Target, a head decoration protein from Chryseobacterium: MSKLGLKKTVVAGDKIIFAHVLETALGGFVLDTTGLTVGDKLLAGTAFSYDEATRMAKPDQTNPKGLLYEDVVIDSATSVDIVLRGTVYANRIPALTDALKAKMPQIIFSLSK

Starting antibody Fv, heavy chain (HC) and light chain (LC): VH: QVQLVQSGAEVKKPGSSVKVSCKASGGFFDYSYLSWVRQAPGQGLEYLGYINIYYDTARYNQKFKGRVTITADKSTSTAYMELSSLRSEDTAVYYCARGGNVFVLSTGLHYWGQGTMVTVSS VL: DVVMTQSPLSLPVTLGQPASISCRSSQSLVDSDGDTYLYWFQQRPGQSPRRLIYKASNRDSGVPDRFSGSGSGTDFTLKISRVEAEDVGVYYCMQDVEDLDTFGQGTKLEIK

Predicted complex (target, then binder):
């Protein structure tokens, strides 16, 4: 049973979130750890926003620009890659809703397993 | 930093209800799991249940048989635990605790409130 | 439900000596991700619980290195290499592998 509550969201070590990655945000970003616990694992497929001037990126379910490419351990120097365009396995995306999908129209949310 | 601040102590009569609040700061409340744990005087920790705030779904320890209700208000970043039909054995310190959220693998109950003493006496 | 059993329930220790607390679960705490969802908490007199160890063996930030966790599957141990006066309190193990968390009964550590 997943530890993520009533809705199964499973990120196993060998599971792939992205079927295809077509574009990532250029230049790389550093994780903004505000509200996050250092040492926790932040899950691939989490919706993210970023600020090109500061080069900081954070989880953002309200105004996302893309999805976190791979799991990261939260640390103040952690680098993150953010997928802007591509195809993902919808059932593997944390906290996915129709409203969230609509905010990222360049990403195809496949129901394939 | 995640911080959890609870409402003040309560003195209640048997048969009444109590509602304890837990106000969170430090971000991501809307996506969090928030748990309630109690501790009777001189006793161990007893898990009451949790709410997945993102999906607004709660799960309860069946020992309490519907006497516990856990809710959250996203607009105020505040969670609530209501315990009804109070008995003298419900006298305890009630804690809120928060570990993870829907986009972070749980690492247990890392953040704890200061506790709220609820005394049930005739 | 996962039952957590601690021993000893009372642990008087001489300052500077080691202490060891055992925790046993009624079923494996290893989840499908390969991690072990066993946690240790310290509760000093009059205070809220404080997490010491997450996922069986990882110390939280700010926890002294005299604390260590070990074990696998169903059998776990919290060790304090040299007990200090500030270590007085009750120690709890907790599982987070099932939907609802459960705690051990607690181990009261006190100075002889």
């Amino acid at each position: 049973m997943s530890k993520l509550g009533l809705k199964k969201t499973v990120v196993a070590g060998d599971k792939i979130i992205f079927a295809h990655v077509l574009e990532t945000a250029l230049g790389g970003f550093v994780l903004d750890t505000t509200g996050l616990t250092v040492g926790d694992k932040l899950l691939a497929g989490t919706a993210f926003s970023y600020d090109e001037a500061t080069r900081m990126a954070k989880p953002d379910q309200t105004n996302p620009k893309g999805l976190l490419y791979e799991d990261v351990v939260i640390d103040s120097a952690t680098s993150v890659d953010i997928v802007l365009r591509g195809t993902v396995y919808a059932n593997r995306i944390p906290a996915l809703t129709d409203a969230l999908k609509a905010k990222m129209p360049q990403i195809i949310f496949s129901l394939s397993k | 930093q995640v911080q959890l601040v609870q409402s003040g102590a309560e003195v209640k009569k048997p048969g009444s209800s109590v509602k304890v609040s837990c106000k969170a700061s430090g971000g991501f409340f809307d996506y969090s799991y928030l748990s309630w744990v109690r501790q009777a005087p001189g006793q161990g920790l007893e898990y009451l249940g949790y709410i997945n705030i993102y999906y607004d779904t709660a799960r309860y320890n069946q020992k309490f048989k519907g006497r516990v209700t856990i809710t959250a208000d996203k607009s105020t970043s505040t969670a609530y635990m209501e315990l009804s039909s109070l008995r003298s054995e419900d006298t305890a310190v009630y804690y809120c605790a928060r570990g993870g959220n829907v986009f972070v693998l749980s690492t247990g109950l890392h953040y704890w409130g200061q506790g709220t003493m609820v005394t049930v006496s005739s | 439900d996962v039952v957590m059993t601690q021993s000893p329930l009372s642990l008087p220790v001489t300052l500077g000596q080691p202490a060891s607390i055992s925790c046993r679960s009624s079923q494996s705490l290893v989840d499908s991700d390969g991690d072990t969802y066993l946690y240790w908490f310290q509760q000093r007199p009059g205070q809220s619980p404080r997490r010491l160890i997450y996922k069986a063996s990882n110390r939280d930030s700010g926890v002294p290195d005299r604390f260590s966790g070990s074990g696998s599957g169903t059998d776990f141990t919290l060790k304090i290499s040299r007990v200090e006066a500030e270590d007085v309190g009750v120690y709890y193990c907790m599982q987070d592998v099932e939907d609802l968390d459960t705690f051990g009964q607690g181990t009261k550590l006190e100075i002889k």

The site centred on a target strand, Gly39 to Leu42, and neighbouring loops. In CDR-H3, HC Phe103 and Leu105 made backbone hydrogen bonds with target Leu43 and Lys41, while HC Val104 lay against the strand. Numbering is sequential along each chain. All structures and binding effects described here, however plausible, were computed rather than measured.

In round 1, HC Leu105Val was predicted to be beneficial and entered the parent sequence, the best design so far. Valine kept the backbone bond and packing with target Lys41 but lost contact with Leu43. The contacts do not explain the gain, though a β-branched residue may favour the extended backbone that strand pairing requires.

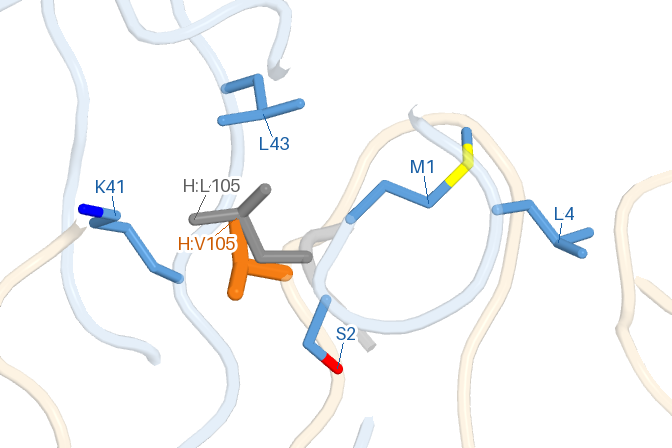
HC Leu105Val, with the old side chain gray, the new one orange and target residues, including Lys41 and Leu43, blue. Dashes in these pictures mark polar contacts in a single prediction; the text follows the consensus of the predictions, so the two can differ.

HC Tyr54Arg came out far behind in the prediction. This CDR-H2 tyrosine had rested on target Ala95 and hydrogen-bonded to its backbone, whereas the variant could not be placed reliably. A flexible, charged side chain was probably a poor substitute for a ring against that small nonpolar residue.

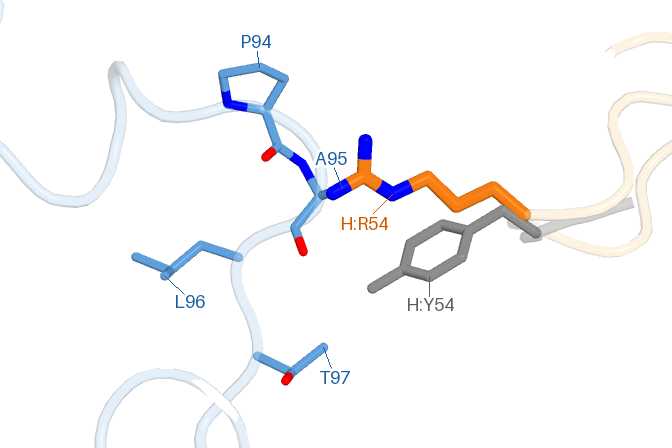
HC Tyr54Arg overlaid on the parent pose, beside target Pro94 to Thr97.

HC Val104Asp was expected to reduce affinity sharply. Valine had packed against target Asp40, Lys41 and Leu42, and no dependable binding mode emerged with aspartate. Plausibly, the mutation both removed hydrophobic contact and set a negative charge beside target Asp40.

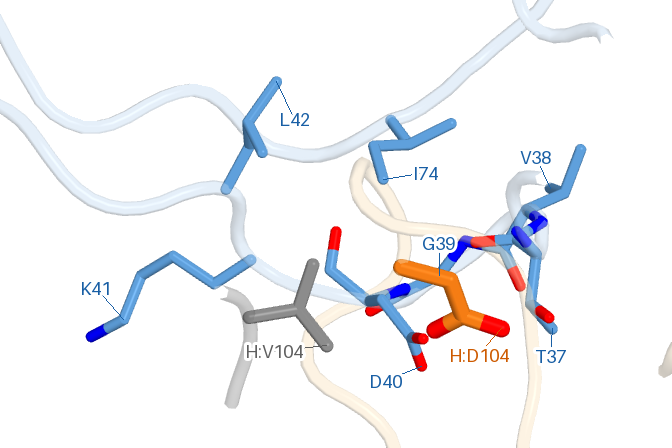
HC Val104Asp superimposed on the parent pose, with target Asp40, Lys41 and Leu42.

With HC Tyr54Phe + His110Ser in round 4, the modelled interface improved, and both mutations were carried forward. HC Phe54 still lay on target Ala95, giving up the hydrogen bond along with the hydroxyl. In CDR-H3, HC Ser110 kept histidine's contact with target Thr37 and added a hydrogen bond, a natural pairing of small polar residues. Neither mutation was tested alone, so the credit cannot be assigned.

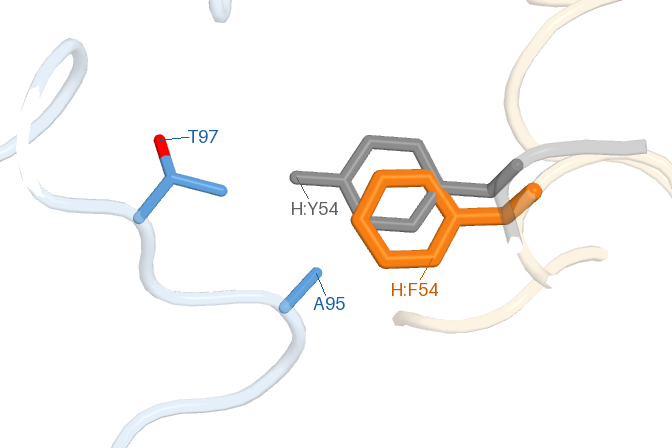
HC Tyr54Phe beside target Ala95 and Thr97.

HC Gly26Thr + Val105Phe was expected to be a much weaker binder. HC Gly26, in CDR-H1, had grazed target Thr34 and Gly35, while HC Val105 contacted target Leu6 and paired with Lys41. The variant had no convincing placement, and either larger side chain might have crowded the site.

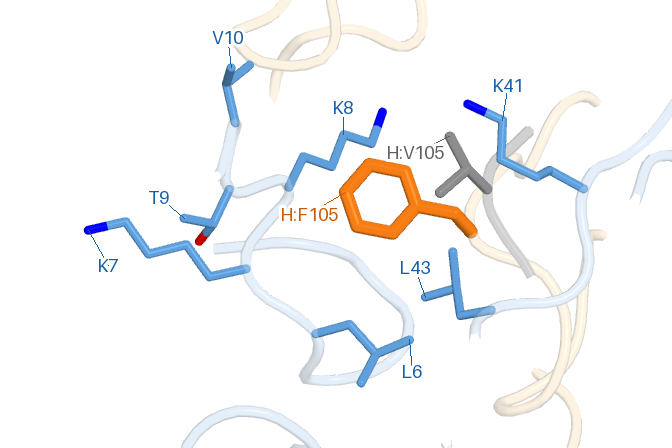
HC Val105Phe among target Leu6, Lys41 and Leu43.

In round 6, HC Gly100His was predicted to be strongly deleterious. This CDR-H3 glycine had only brushed target Asp40, yet replacing it left the complex uncertain. The loop may need glycine's backbone freedom or lack room for a ring.

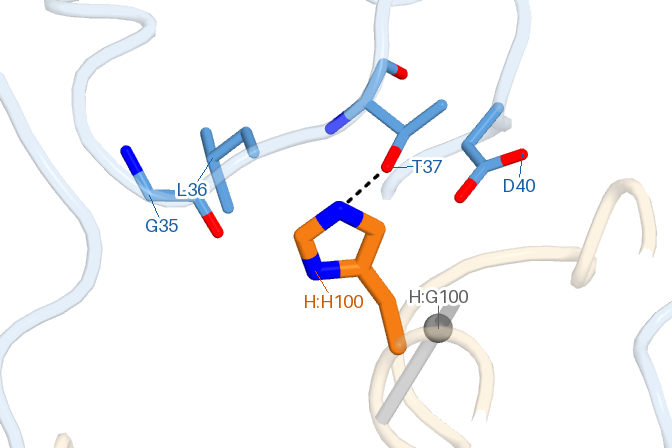
HC Gly100His near target Thr37 and Asp40.

HC Thr57Arg was predicted to be neutral, leaving the parent sequence unchanged. The CDR-H2 threonine had scarcely reached target Leu4, and arginine found no lasting partner, consistent with a peripheral position.

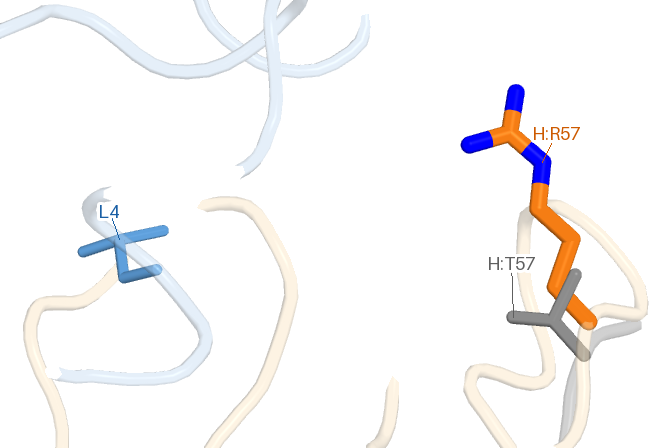
HC Thr57Arg with target Leu4.

LC Asp99Tyr came out level in the prediction and was not kept. The CDR-L3 aspartate had packed against target Ser2; tyrosine made no persistent contact, and the binder shifted. That contact near the target's N-terminus apparently contributed little.

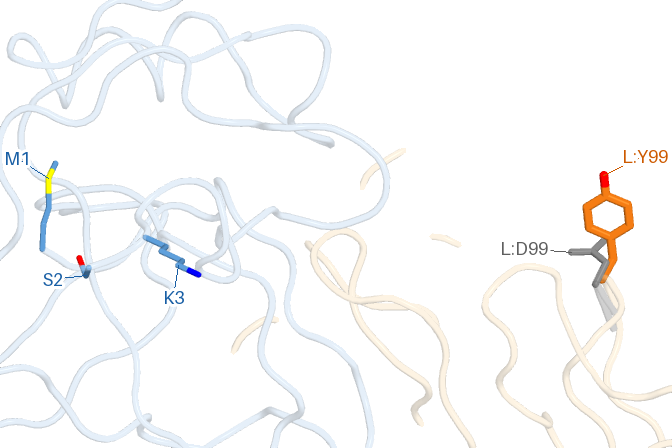
LC Asp99Tyr near target Met1, Ser2 and Lys3.

With HC Phe103Thr + Ser110Tyr in round 9, the modelled interface deteriorated severely. HC Phe103 had nestled against target Leu42, Thr46 and Pro59, and HC Ser110 had bonded to target Thr37. The variant gave no trustworthy pose. Threonine may have underfilled the largely nonpolar patch, or tyrosine may have been too bulky for serine's place; the effects were not separated.

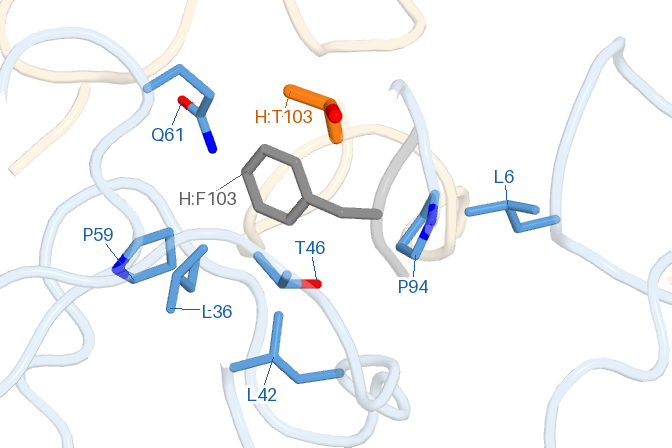
HC Phe103Thr overlaid on the parent pose, with target Leu42, Thr46 and Pro59.

LC Glu98Asp was expected to leave affinity about the same and was set aside. Shortening this acidic CDR-L3 side chain exchanged a glancing contact with target Lys8 for one with Lys7 as the pose moved.

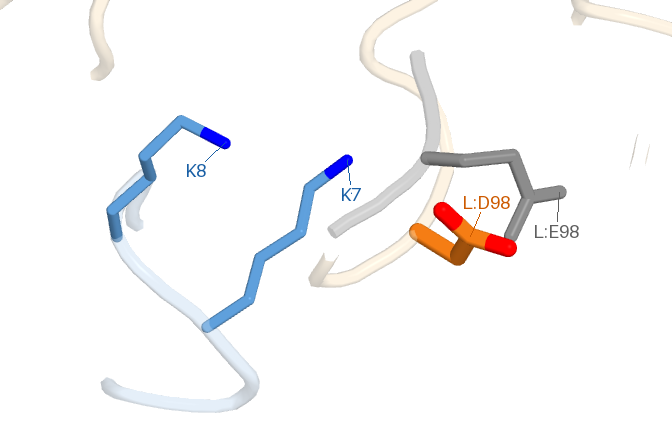
LC Glu98Asp beside target Lys7 and Lys8.

In round 11, HC Thr107Gln + LC Lys55Asn fell far behind in the prediction. HC Thr107, in CDR-H3, had lightly touched target Asp40; glutamine packed against Gly39 and Asp40 and bonded to the latter through its own backbone. In CDR-L2, LC Asn55 lost lysine's faint contact with target Gly39, and the binder moved. These contacts do not explain so large a setback, and neither mutation can be blamed individually.

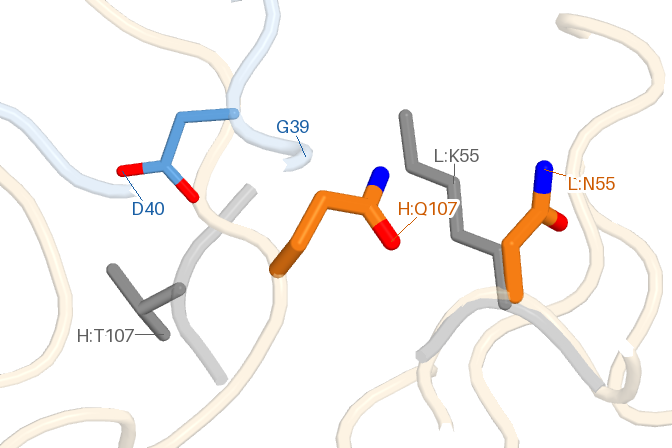
HC Thr107Gln + LC Lys55Asn near target Gly39 and Asp40, with the parent laid onto the new pose.

LC Asp33Trp + Val97Tyr was expected to bind far more weakly. LC Asp33, in CDR-L1, had skimmed target Lys41, and LC Val97, in CDR-L3, had just reached target Lys8. With large aromatics at both positions, no reliable complex emerged, perhaps because of added bulk or lost charge.

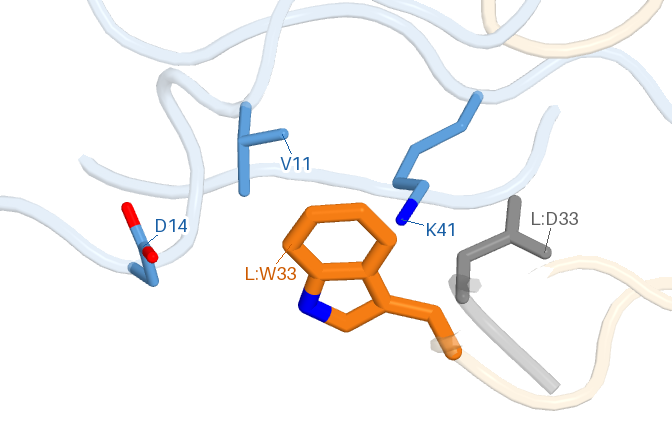
LC Asp33Trp superimposed on the parent pose, with target Val11, Asp14 and Lys41.

HC Asn101Tyr, in round 13, was expected to enhance affinity and joined the parent sequence. The CDR-H3 asparagine had hardly reached target Leu36, whereas tyrosine packed against Gly35 and Leu36 and hydrogen-bonded to the Gly35 backbone. A broad ring with a polar tip probably suits a loop where glycine leaves the backbone accessible. Elsewhere, HC Tyr31 gained contact with target Ala95 and HC Phe54 with target Thr97, while HC Phe28 left target Gly35.

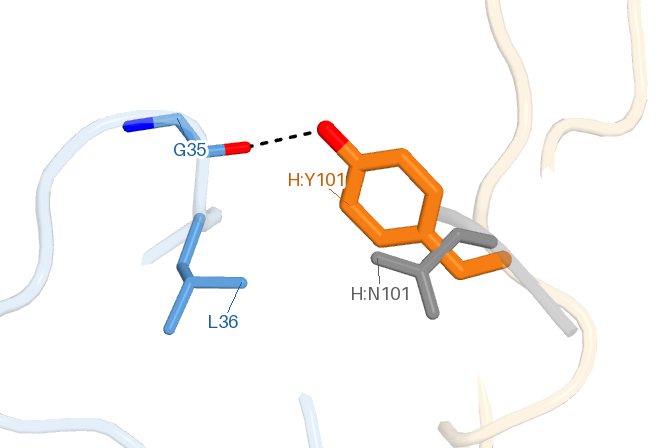
HC Asn101Tyr beside target Gly35 and Leu36.

LC Val97Leu + Glu98Asp was predicted to be neutral and was not adopted. Neither CDR-L3 position consistently touched the target before or after these conservative mutations.

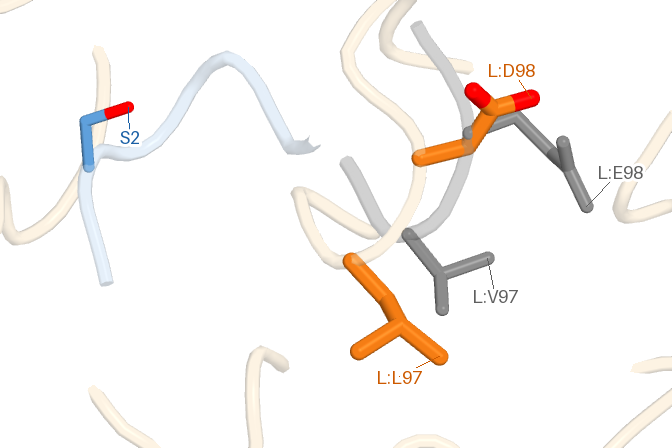
LC Val97Leu + Glu98Asp with target Ser2.

In round 15, LC Asp33Trp alone was predicted to be highly deleterious. Aspartate had no stable target contact in this parent sequence, yet the variant could not be positioned with confidence. Direct contacts offer no explanation, but this mutation may have been enough to account for the LC Asp33Trp + Val97Tyr result.

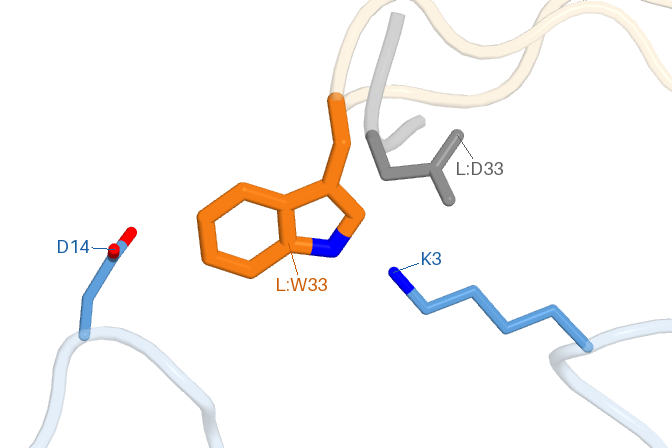
LC Asp33Trp overlaid on the parent pose, with target Lys3 and Asp14.

LC Asp33Asn was expected to reduce affinity greatly. Neither residue held a target contact, although the pose shifted and LC Asp96 gained a salt bridge with target Lys3. Because asparagine is about the size of aspartate, bulk cannot explain both replacements. The negative charge may instead matter indirectly, perhaps by organising the antibody's loops.

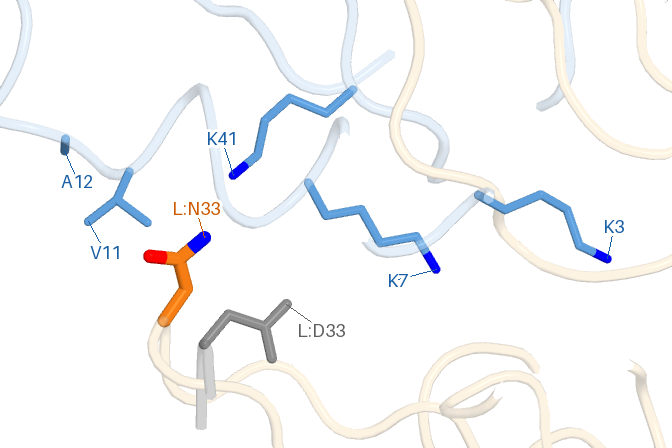
LC Asp33Asn with target Lys3, Lys7 and Lys41.

The best design was that of round 13, carrying HC Tyr54Phe + Asn101Tyr + Leu105Val + His110Ser. It came out far ahead of the start in the prediction, with a confidently modelled interface.

Its sequence: VH: QVQLVQSGAEVKKPGSSVKVSCKASGGFFDYSYLSWVRQAPGQGLEYLGYINIFYDTARYNQKFKGRVTITADKSTSTAYMELSSLRSEDTAVYYCARGGYVFVVSTGLSYWGQGTMVTVSS VL: DVVMTQSPLSLPVTLGQPASISCRSSQSLVDSDGDTYLYWFQQRPGQSPRRLIYKASNRDSGVPDRFSGSGSGTDFTLKISRVEAEDVGVYYCMQDVEDLDTFGQGTKLEIK

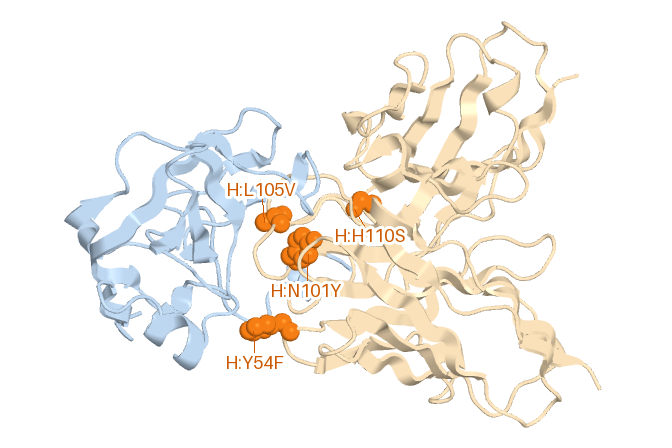
The whole final complex, with the target pale blue, the binder pale orange and side chains that differ from the start as orange spheres.

Against this target, the predictions favoured a CDR-H3 that paired backbone to backbone with target Lys41 and Leu43, presenting a large hydrophobic ring at HC 103 and compact nonpolar valines at HC 104 and 105. Around that core, they favoured tyrosine at HC 101 against target Gly35 and Leu36, and an aromatic at HC 54 over target Ala95. Small hydroxyl residues at HC 107 and 110 bonded to target Asp40 and Thr37, although these positions, like HC 103, were varied only in paired mutations. The rings of HC Phe28 and Tyr31, never varied, added flanking contacts.

The predictions argued against charge at HC 54 or 104, bulk at HC Gly100, and replacing LC Asp33, even though those last two residues made little direct contact with the target.